User: Which surface of the HTH-type transcriptional regulator SarZ does this 64-residue minibinder cover?

Target sequence: MEQKNTQRVDNLIWRVAKQLNKRKRAVLEEFDLTCSQYDLLAAIWQSTREKKGVIQVDLAERTQIDPMTTSTILRNLQKRNLIIRERGLVNTRTVEIELTYSGSRLYQIAKKQIDQMREETYQSVDQQQIISQLLILSNKLNKSNH

Starting binder: MKYTEKQIEAVRAVVESYKTLNLTPEGQIKVAEGEYEYLSKNNPDVKAMSKEDFVELFLKLMKE

A model of the two together, with the target as the first chain:
């Protein structure tokens, strides 16, 4: 019984994660966005609300995307006129990043659809129980790694 | 003329922001609806349009 349940839990976590990612990709395809492009637009939106002079390092840290990949995606977003990249006025060795009008609007419209998908995904599911059990598991895994 | 010149120019300016993207038909509708909700708050020419008319004009101009 317990061995069968532990294997079932492990398999379900993996399957649910894949299904969630597939849903996110499907939503974003309507907007001509990859998940990484969306995540960087979201990071720019959030970071520029917290401070001025947002740079690539801030975005790589927030998204956990490696610096070279982050730079490549940002160049592609700039080509699509979704972001602006300009040298800093105070520190001219840095390149500061902001959303354009269309980048900001596209992000917010896509975010509305992502938020709607998430609301539908967890409808009729006890979210507090999921959060509670995942926190317990996460804490156990962190202790085991020490 | 169904729309004023100012209404056409307002919608065209918005459409130009999205013409470089490969939006699906469903994505175009969602973008048009989102732009209407945003612009109708502070643009009297857009506010004077119904959402349905704004979306219709948006989709028409995307095809140009």
């Amino acid at each position: 019984m317990e061995q069968k349940n532990t294997q079932r839990v492990d398999n379900l976590i993996w399957r649910v994660a894949k299904q969630l990612n597939k849903r996110k990709r499907a939503v974003l395809e309507e907007f001509d966005l990859t998940c990484s492009q969306y995540d960087l637009l979201a990071a720019i939106w959030q970071s520029t609300r917290e401070k001025k002079g947002v740079i690539q390092v801030d975005l790589a840290e927030r998204t956990q995307i490696d610096p070279m990949t982050t730079s490549t995606i940002l160049r592609n977003l700039q080509k699509r006129n979704l972001i602006i990249r300009e040298r800093g006025l105070v520190n001219t060795r840095t390149v500061e990043i902001e959303l354009t009008y269309s980048g900001s609007r596209l992000y917010q419209i896509a975010k509305k659809q992502i938020d709607q998908m998430r609301e539908e995904t967890y409808q009729s599911v006890d979210q507090q129980q999921i959060i509670s059990q995942l926190l317990i598991l996460s804490n156990k895994l962190n202790k085991s790694n020490h | 003329m169904k729309y004023t010149e100012k209404q056409i120019e307002a919608v065209r300016a918005v459409v130009e922001s999205y013409k470089t993207l490969n939006l699906t038909p469903e994505g175009q509708i969602k973008v048009a609806e989102g732009e209407y909700e945003y612009l109708s708050k502070n643009n009297p020419d857009v506010k004077a349009m119904s959402k349905e008319d704004f979306v219709e004009l948006f989709l028409k101009l995307m095809k140009e």

Model: It covers a mostly helical patch, with SarZ's Glu30, Phe31 and Asp32 on one side and Tyr101, Arg105, Leu106, Ile109 and Gln113 on the other. The binder meets it with its first two helices and the loop between them. All structures and effects on binding here come from computational prediction, not measurement.

User: Take the best design so far as the parent for each candidate. What do the binder mutations S17N and T20K do?

Model: Together they are predicted to improve binding, and both carry forward. In helix 1, Ser17 only grazes the target's Tyr101 and Ser102, whereas the longer Asn17 rests against Ser102 and hydrogen-bonds to it. In the loop, Thr20 brushes the target's Arg80, while Lys20 has no steady partner. The binder's Glu35 loses its hydrogen bond to the target's Tyr101. Asparagine's reach may explain the gain, but neither mutation is tested alone.

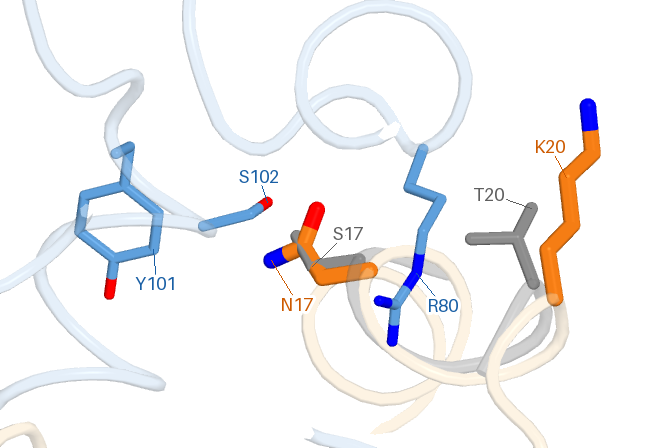
S17N and T20K with target Arg80, Tyr101 and Ser102, showing old side chains in gray, new ones in orange and target residues in blue. Throughout, dashed lines are the polar contacts of just the one model drawn; the text goes by what most predictions agree on, which may be fewer bonds.

User: What about D45E?

Model: This is also predicted to improve binding, and it joins the parent. Neither aspartate nor glutamate at this helix 3 position keeps contact with SarZ. The hydrogen bond from binder Glu35 to target Tyr101 returns, so the effect may be indirect, though the contacts do not show how.

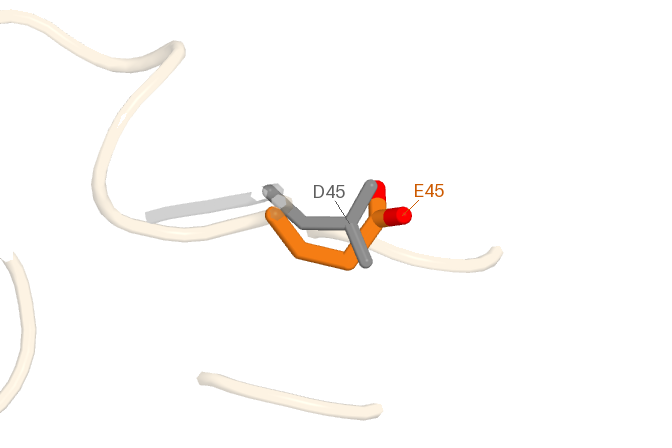
D45E, with no target residue near enough to draw.

User: And E16K?

Model: Predicted binding is essentially unchanged, so the parent keeps Glu16. Neither side chain engages the target from this spot in helix 1, which probably explains why reversing the charge matters so little.

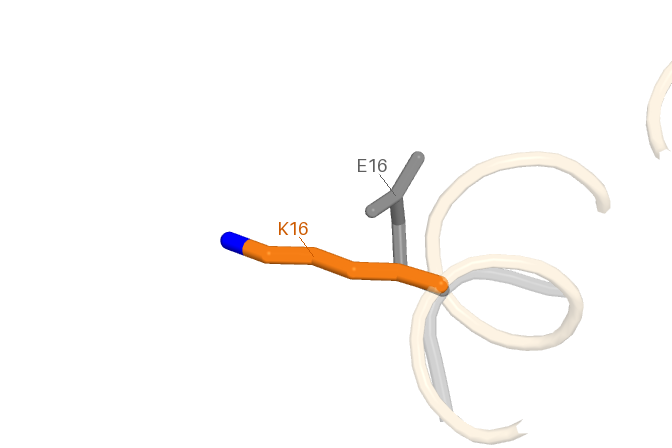
E16K, with no target residue near enough to draw.

User: How do T24V and Y38R fare together?

Model: They are predicted to impair binding severely and are dropped. In the parent, the loop's Thr24 lies against the target's Glu30, their backbones hydrogen-bonded, and Tyr38 in helix 2 leans on the target's Arg105. The candidate cannot be placed reliably on SarZ. Valine removes a hydroxyl and arginine would put a positive charge beside Arg105, so either could contribute.

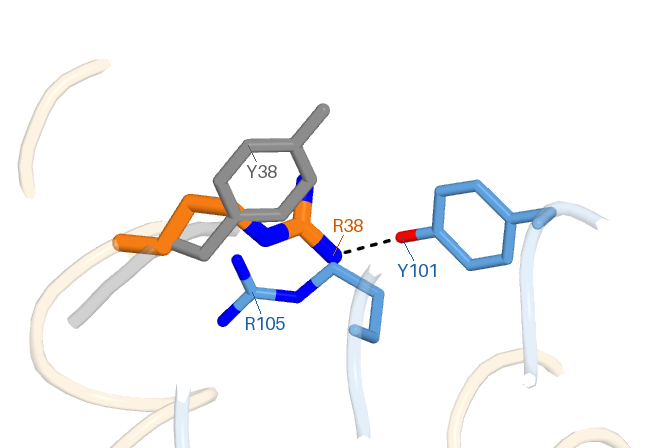
Y38R with target Tyr101 and Arg105.

User: What happens with Y18F?

Model: It is predicted to improve binding, making this candidate the parent. In helix 1, Tyr18 only skims the target's Arg105, Leu106 and Ile109, while Phe18 settles against Arg105. The backbone of binder Asn17 gains a hydrogen bond to target Ser102. Meanwhile, binder Leu21 leaves target Arg80 and Leu106, and binder Asn22 trades its backbone hydrogen bond to target Asp32 for packing. Losing the hydroxyl may let the ring, and its helix, sit more comfortably.

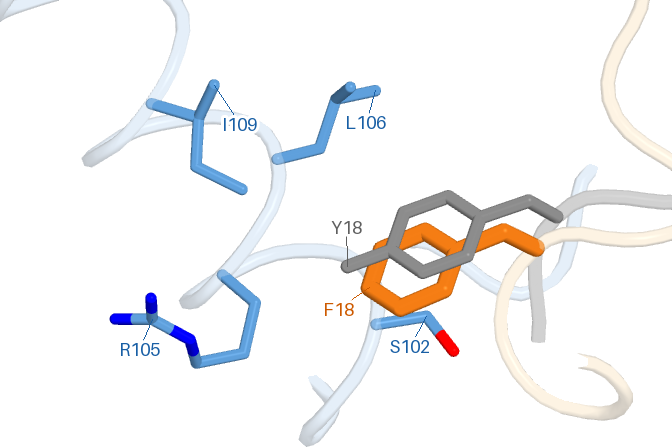
Y18F with target Ser102, Arg105, Leu106 and Ile109.

User: What about N22F with L23A?

Model: The pair is predicted to impair binding greatly, so the parent stands. Both loop positions keep their target partners, Asp32 for position 22 and Phe31 for position 23, and binder Leu21 even regains target Leu106. The contacts alone therefore do not explain the loss. Alanine may cover Phe31 too thinly, or a phenyl ring may suit the acidic Asp32 poorly.

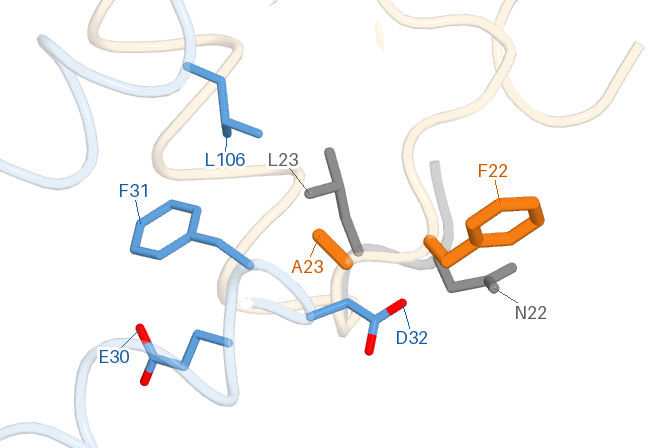
N22F and L23A with target Glu30, Phe31, Asp32 and Leu106.

User: And F18Y with T24K?

Model: This candidate is predicted to impair binding and is set aside. The restored Tyr18 makes only glancing contact with target Tyr101 and Arg105. Lys24 keeps the packing and backbone pairing with target Glu30 but lacks threonine's side-chain hydrogen bond to that backbone. Binder Asn17 also loses its bond to target Ser102, and binder Lys30 its salt bridge to target Glu30. The earlier result at position 18 suggests tyrosine contributes, while lysine's share is unknown.

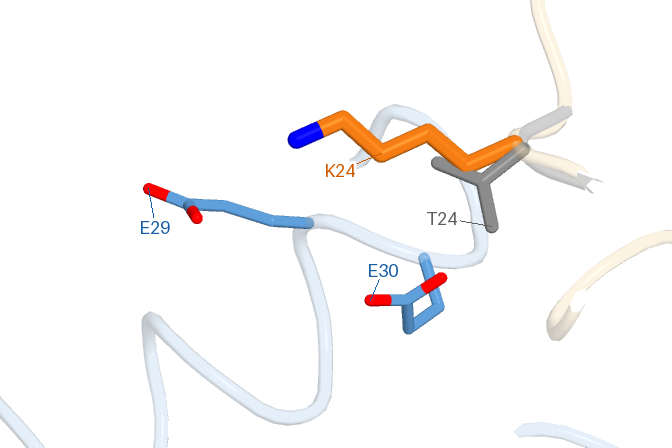
T24K with target Glu29 and Glu30.

User: What does F18W do?

Model: Tryptophan is predicted to impair binding sharply, so Phe18 stays. The larger ring reaches the target's Leu106 and Ile109 as well as Arg105, and the binder's loop regains some contacts. However, binder Asn17 and Thr24 each lose a hydrogen bond, to target Ser102 and Glu30 respectively, and binder Leu21 leaves target Leu82. The bulk may buy local packing at the cost of the surrounding fit.

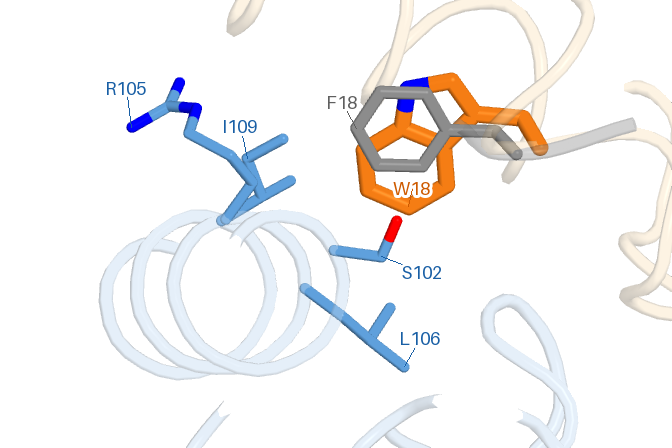
F18W with target Ser102, Arg105, Leu106 and Ile109.

User: How about E35D?

Model: It is predicted to impair binding greatly and is not kept. From helix 2, Glu35 hydrogen-bonds to the target's Tyr101, lies along its Arg105 and forms a salt bridge with that arginine. Asp35 retains only the salt bridge, and contacts shift elsewhere, with the same Asn17 and Thr24 bonds lost from the binder. Aspartate is one methylene shorter, which suggests that reach matters as well as charge.

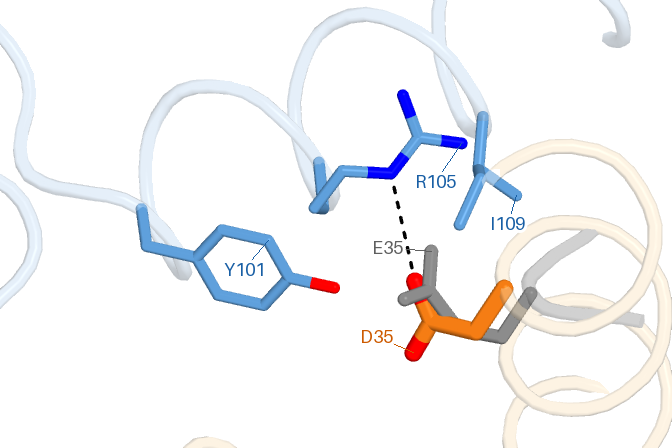
E35D with target Tyr101, Arg105 and Ile109.

User: What comes of F18Y with N22R?

Model: These mutations are predicted to impair binding, and neither carries forward. Tyr18 sits against target Leu106 instead of Arg105. Arg22 stays against target Asp32 and adds a backbone hydrogen bond to it, but those bonds from binder Asn17 and Thr24 disappear again. Tyrosine could account for the decline, so arginine's own effect remains unclear.

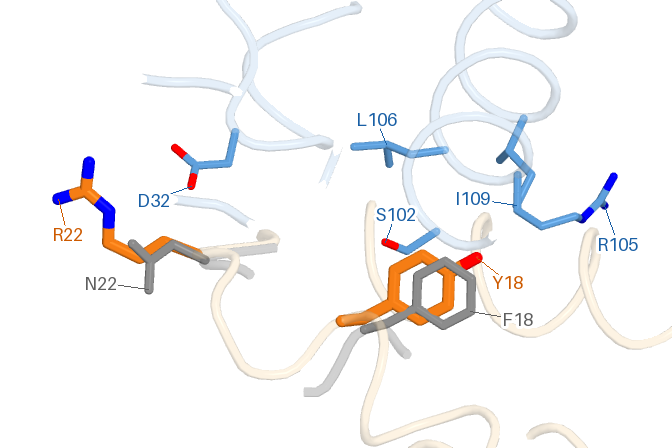
F18Y and N22R with target Asp32, Ser102, Arg105, Leu106 and Ile109.

User: And L23D with G34Q?

Model: The combination is predicted to impair binding severely, leaving the parent in place. There, Leu23 covers the target's Phe31, and the backbone of Gly34 in helix 2 hydrogen-bonds to the target's Arg105. No trustworthy arrangement emerges for the candidate. Aspartate would put charge against a nonpolar ring, and glutamine could crowd a close approach, but their effects cannot be separated.

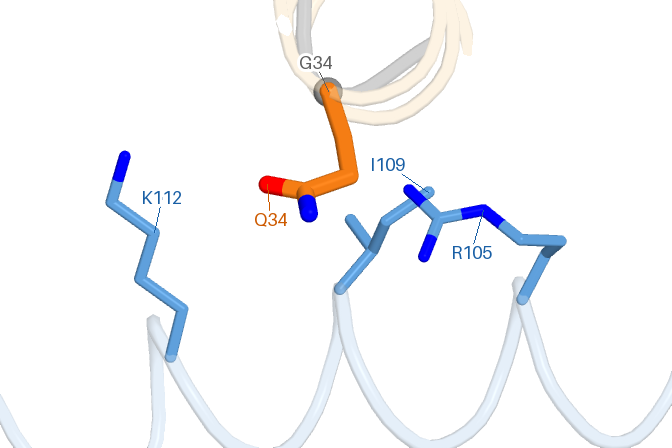
G34Q overlaid on the parent's pose, with target Arg105, Ile109 and Lys112.

User: What about G27K?

Model: Lysine here is predicted to impair binding heavily and is discarded. Gly27 in helix 2 lightly touches the target's Glu30 and Phe31, and with lysine the binder's placement becomes uncertain. There is probably no room for a long side chain, so even a residue with little contact can matter.

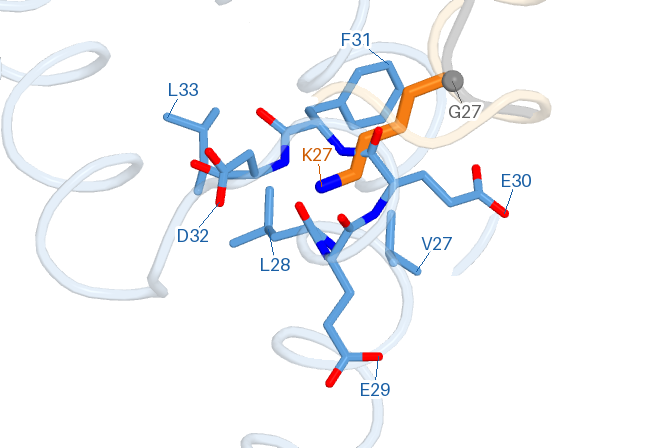
G27K overlaid on the parent's pose, with the target stretch from Val27 to Leu33.

User: How does E35W fare?

Model: It is predicted to impair binding drastically, and Glu35 stays. The modelled complex is too uncertain to assign new contacts. Tryptophan cannot reproduce glutamate's salt bridge with target Arg105, and its bulk may fit poorly beside target Tyr101.

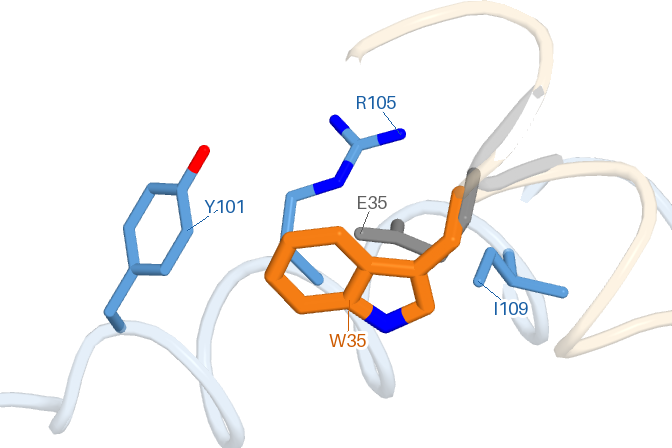
E35W with target Tyr101, Arg105 and Ile109.

User: And Y38E?

Model: This mutation is predicted to impair binding, so the parent keeps Tyr38. That ring rests against both Tyr101 and Arg105 of the target, whereas Glu38 touches only Arg105. Despite the opposite charges, no salt bridge appears, suggesting that a broad aromatic surface is worth more here than another acid.

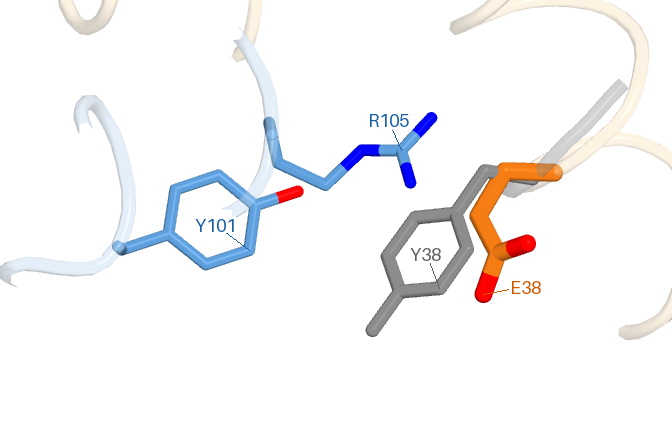
Y38E with target Tyr101 and Arg105.

User: What does L23P do?

Model: Proline is predicted to impair binding strongly and is not adopted. Leu23 nestles against target Phe31, but Pro23 merely brushes it and its neighbors. Binder Gly34 and Glu35 lose their hydrogen bonds to target Arg105 and Tyr101, although some new packing appears elsewhere. Proline's short, rigid ring may both uncover Phe31 and reshape the loop.

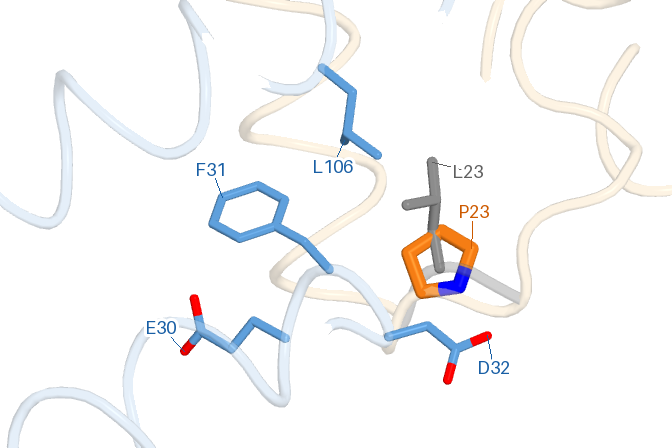
L23P with target Glu30, Phe31, Asp32 and Leu106.

User: What about K30Q?

Model: It is predicted to impair binding severely, so Lys30 remains. This helix 2 lysine forms a salt bridge with the target's Glu30 and lies against its Phe31 and Gln113. With glutamine, no dependable binding position is found. Losing both the positive charge and some length is a plausible cause.

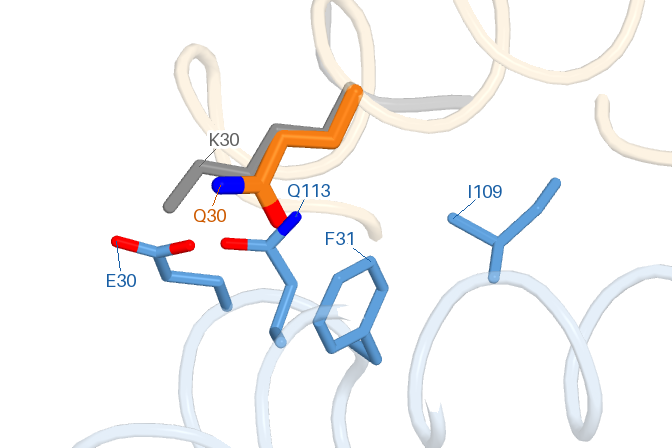
K30Q overlaid on the parent's pose, with target Glu30, Phe31, Ile109 and Gln113.

User: Which design comes out best overall?

Model: The one carrying S17N, Y18F, T20K and D45E. Together these are predicted to improve binding greatly over the start, and the interface is modelled with confidence.

Final binder: MKYTEKQIEAVRAVVENFKKLNLTPEGQIKVAEGEYEYLSKNNPEVKAMSKEDFVELFLKLMKE

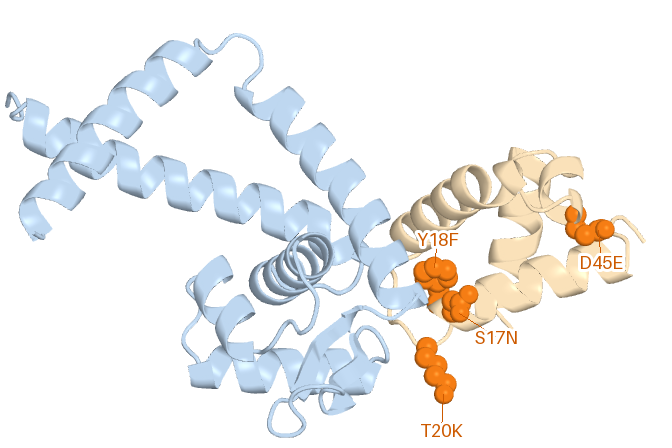
The whole final complex, with SarZ in pale blue, the binder in pale orange and side chains that differ from the start as orange spheres.

User: What does this target want from a binder?

Model: Around SarZ's Glu30 and Phe31, the predictions favor nonpolar cover from the binder's Leu23, a long positive side chain at Lys30 and probably the hydroxyl of Thr24. Binder Val31 spans target Phe31 and Ile109, though it is never varied.

Around SarZ's Tyr101, Ser102 and Arg105, they favor a binder with phenylalanine at 18 over tyrosine or tryptophan, an acid with glutamate's reach at 35, an aromatic ring at 38 and probably asparagine at 17.

They disfavor proline at binder position 23, a long side chain replacing Gly27 and, less certainly, one replacing Gly34. Throughout, the predictions favor side chains that fit while preserving nearby hydrogen bonds over those that simply add bulk or complementary charge.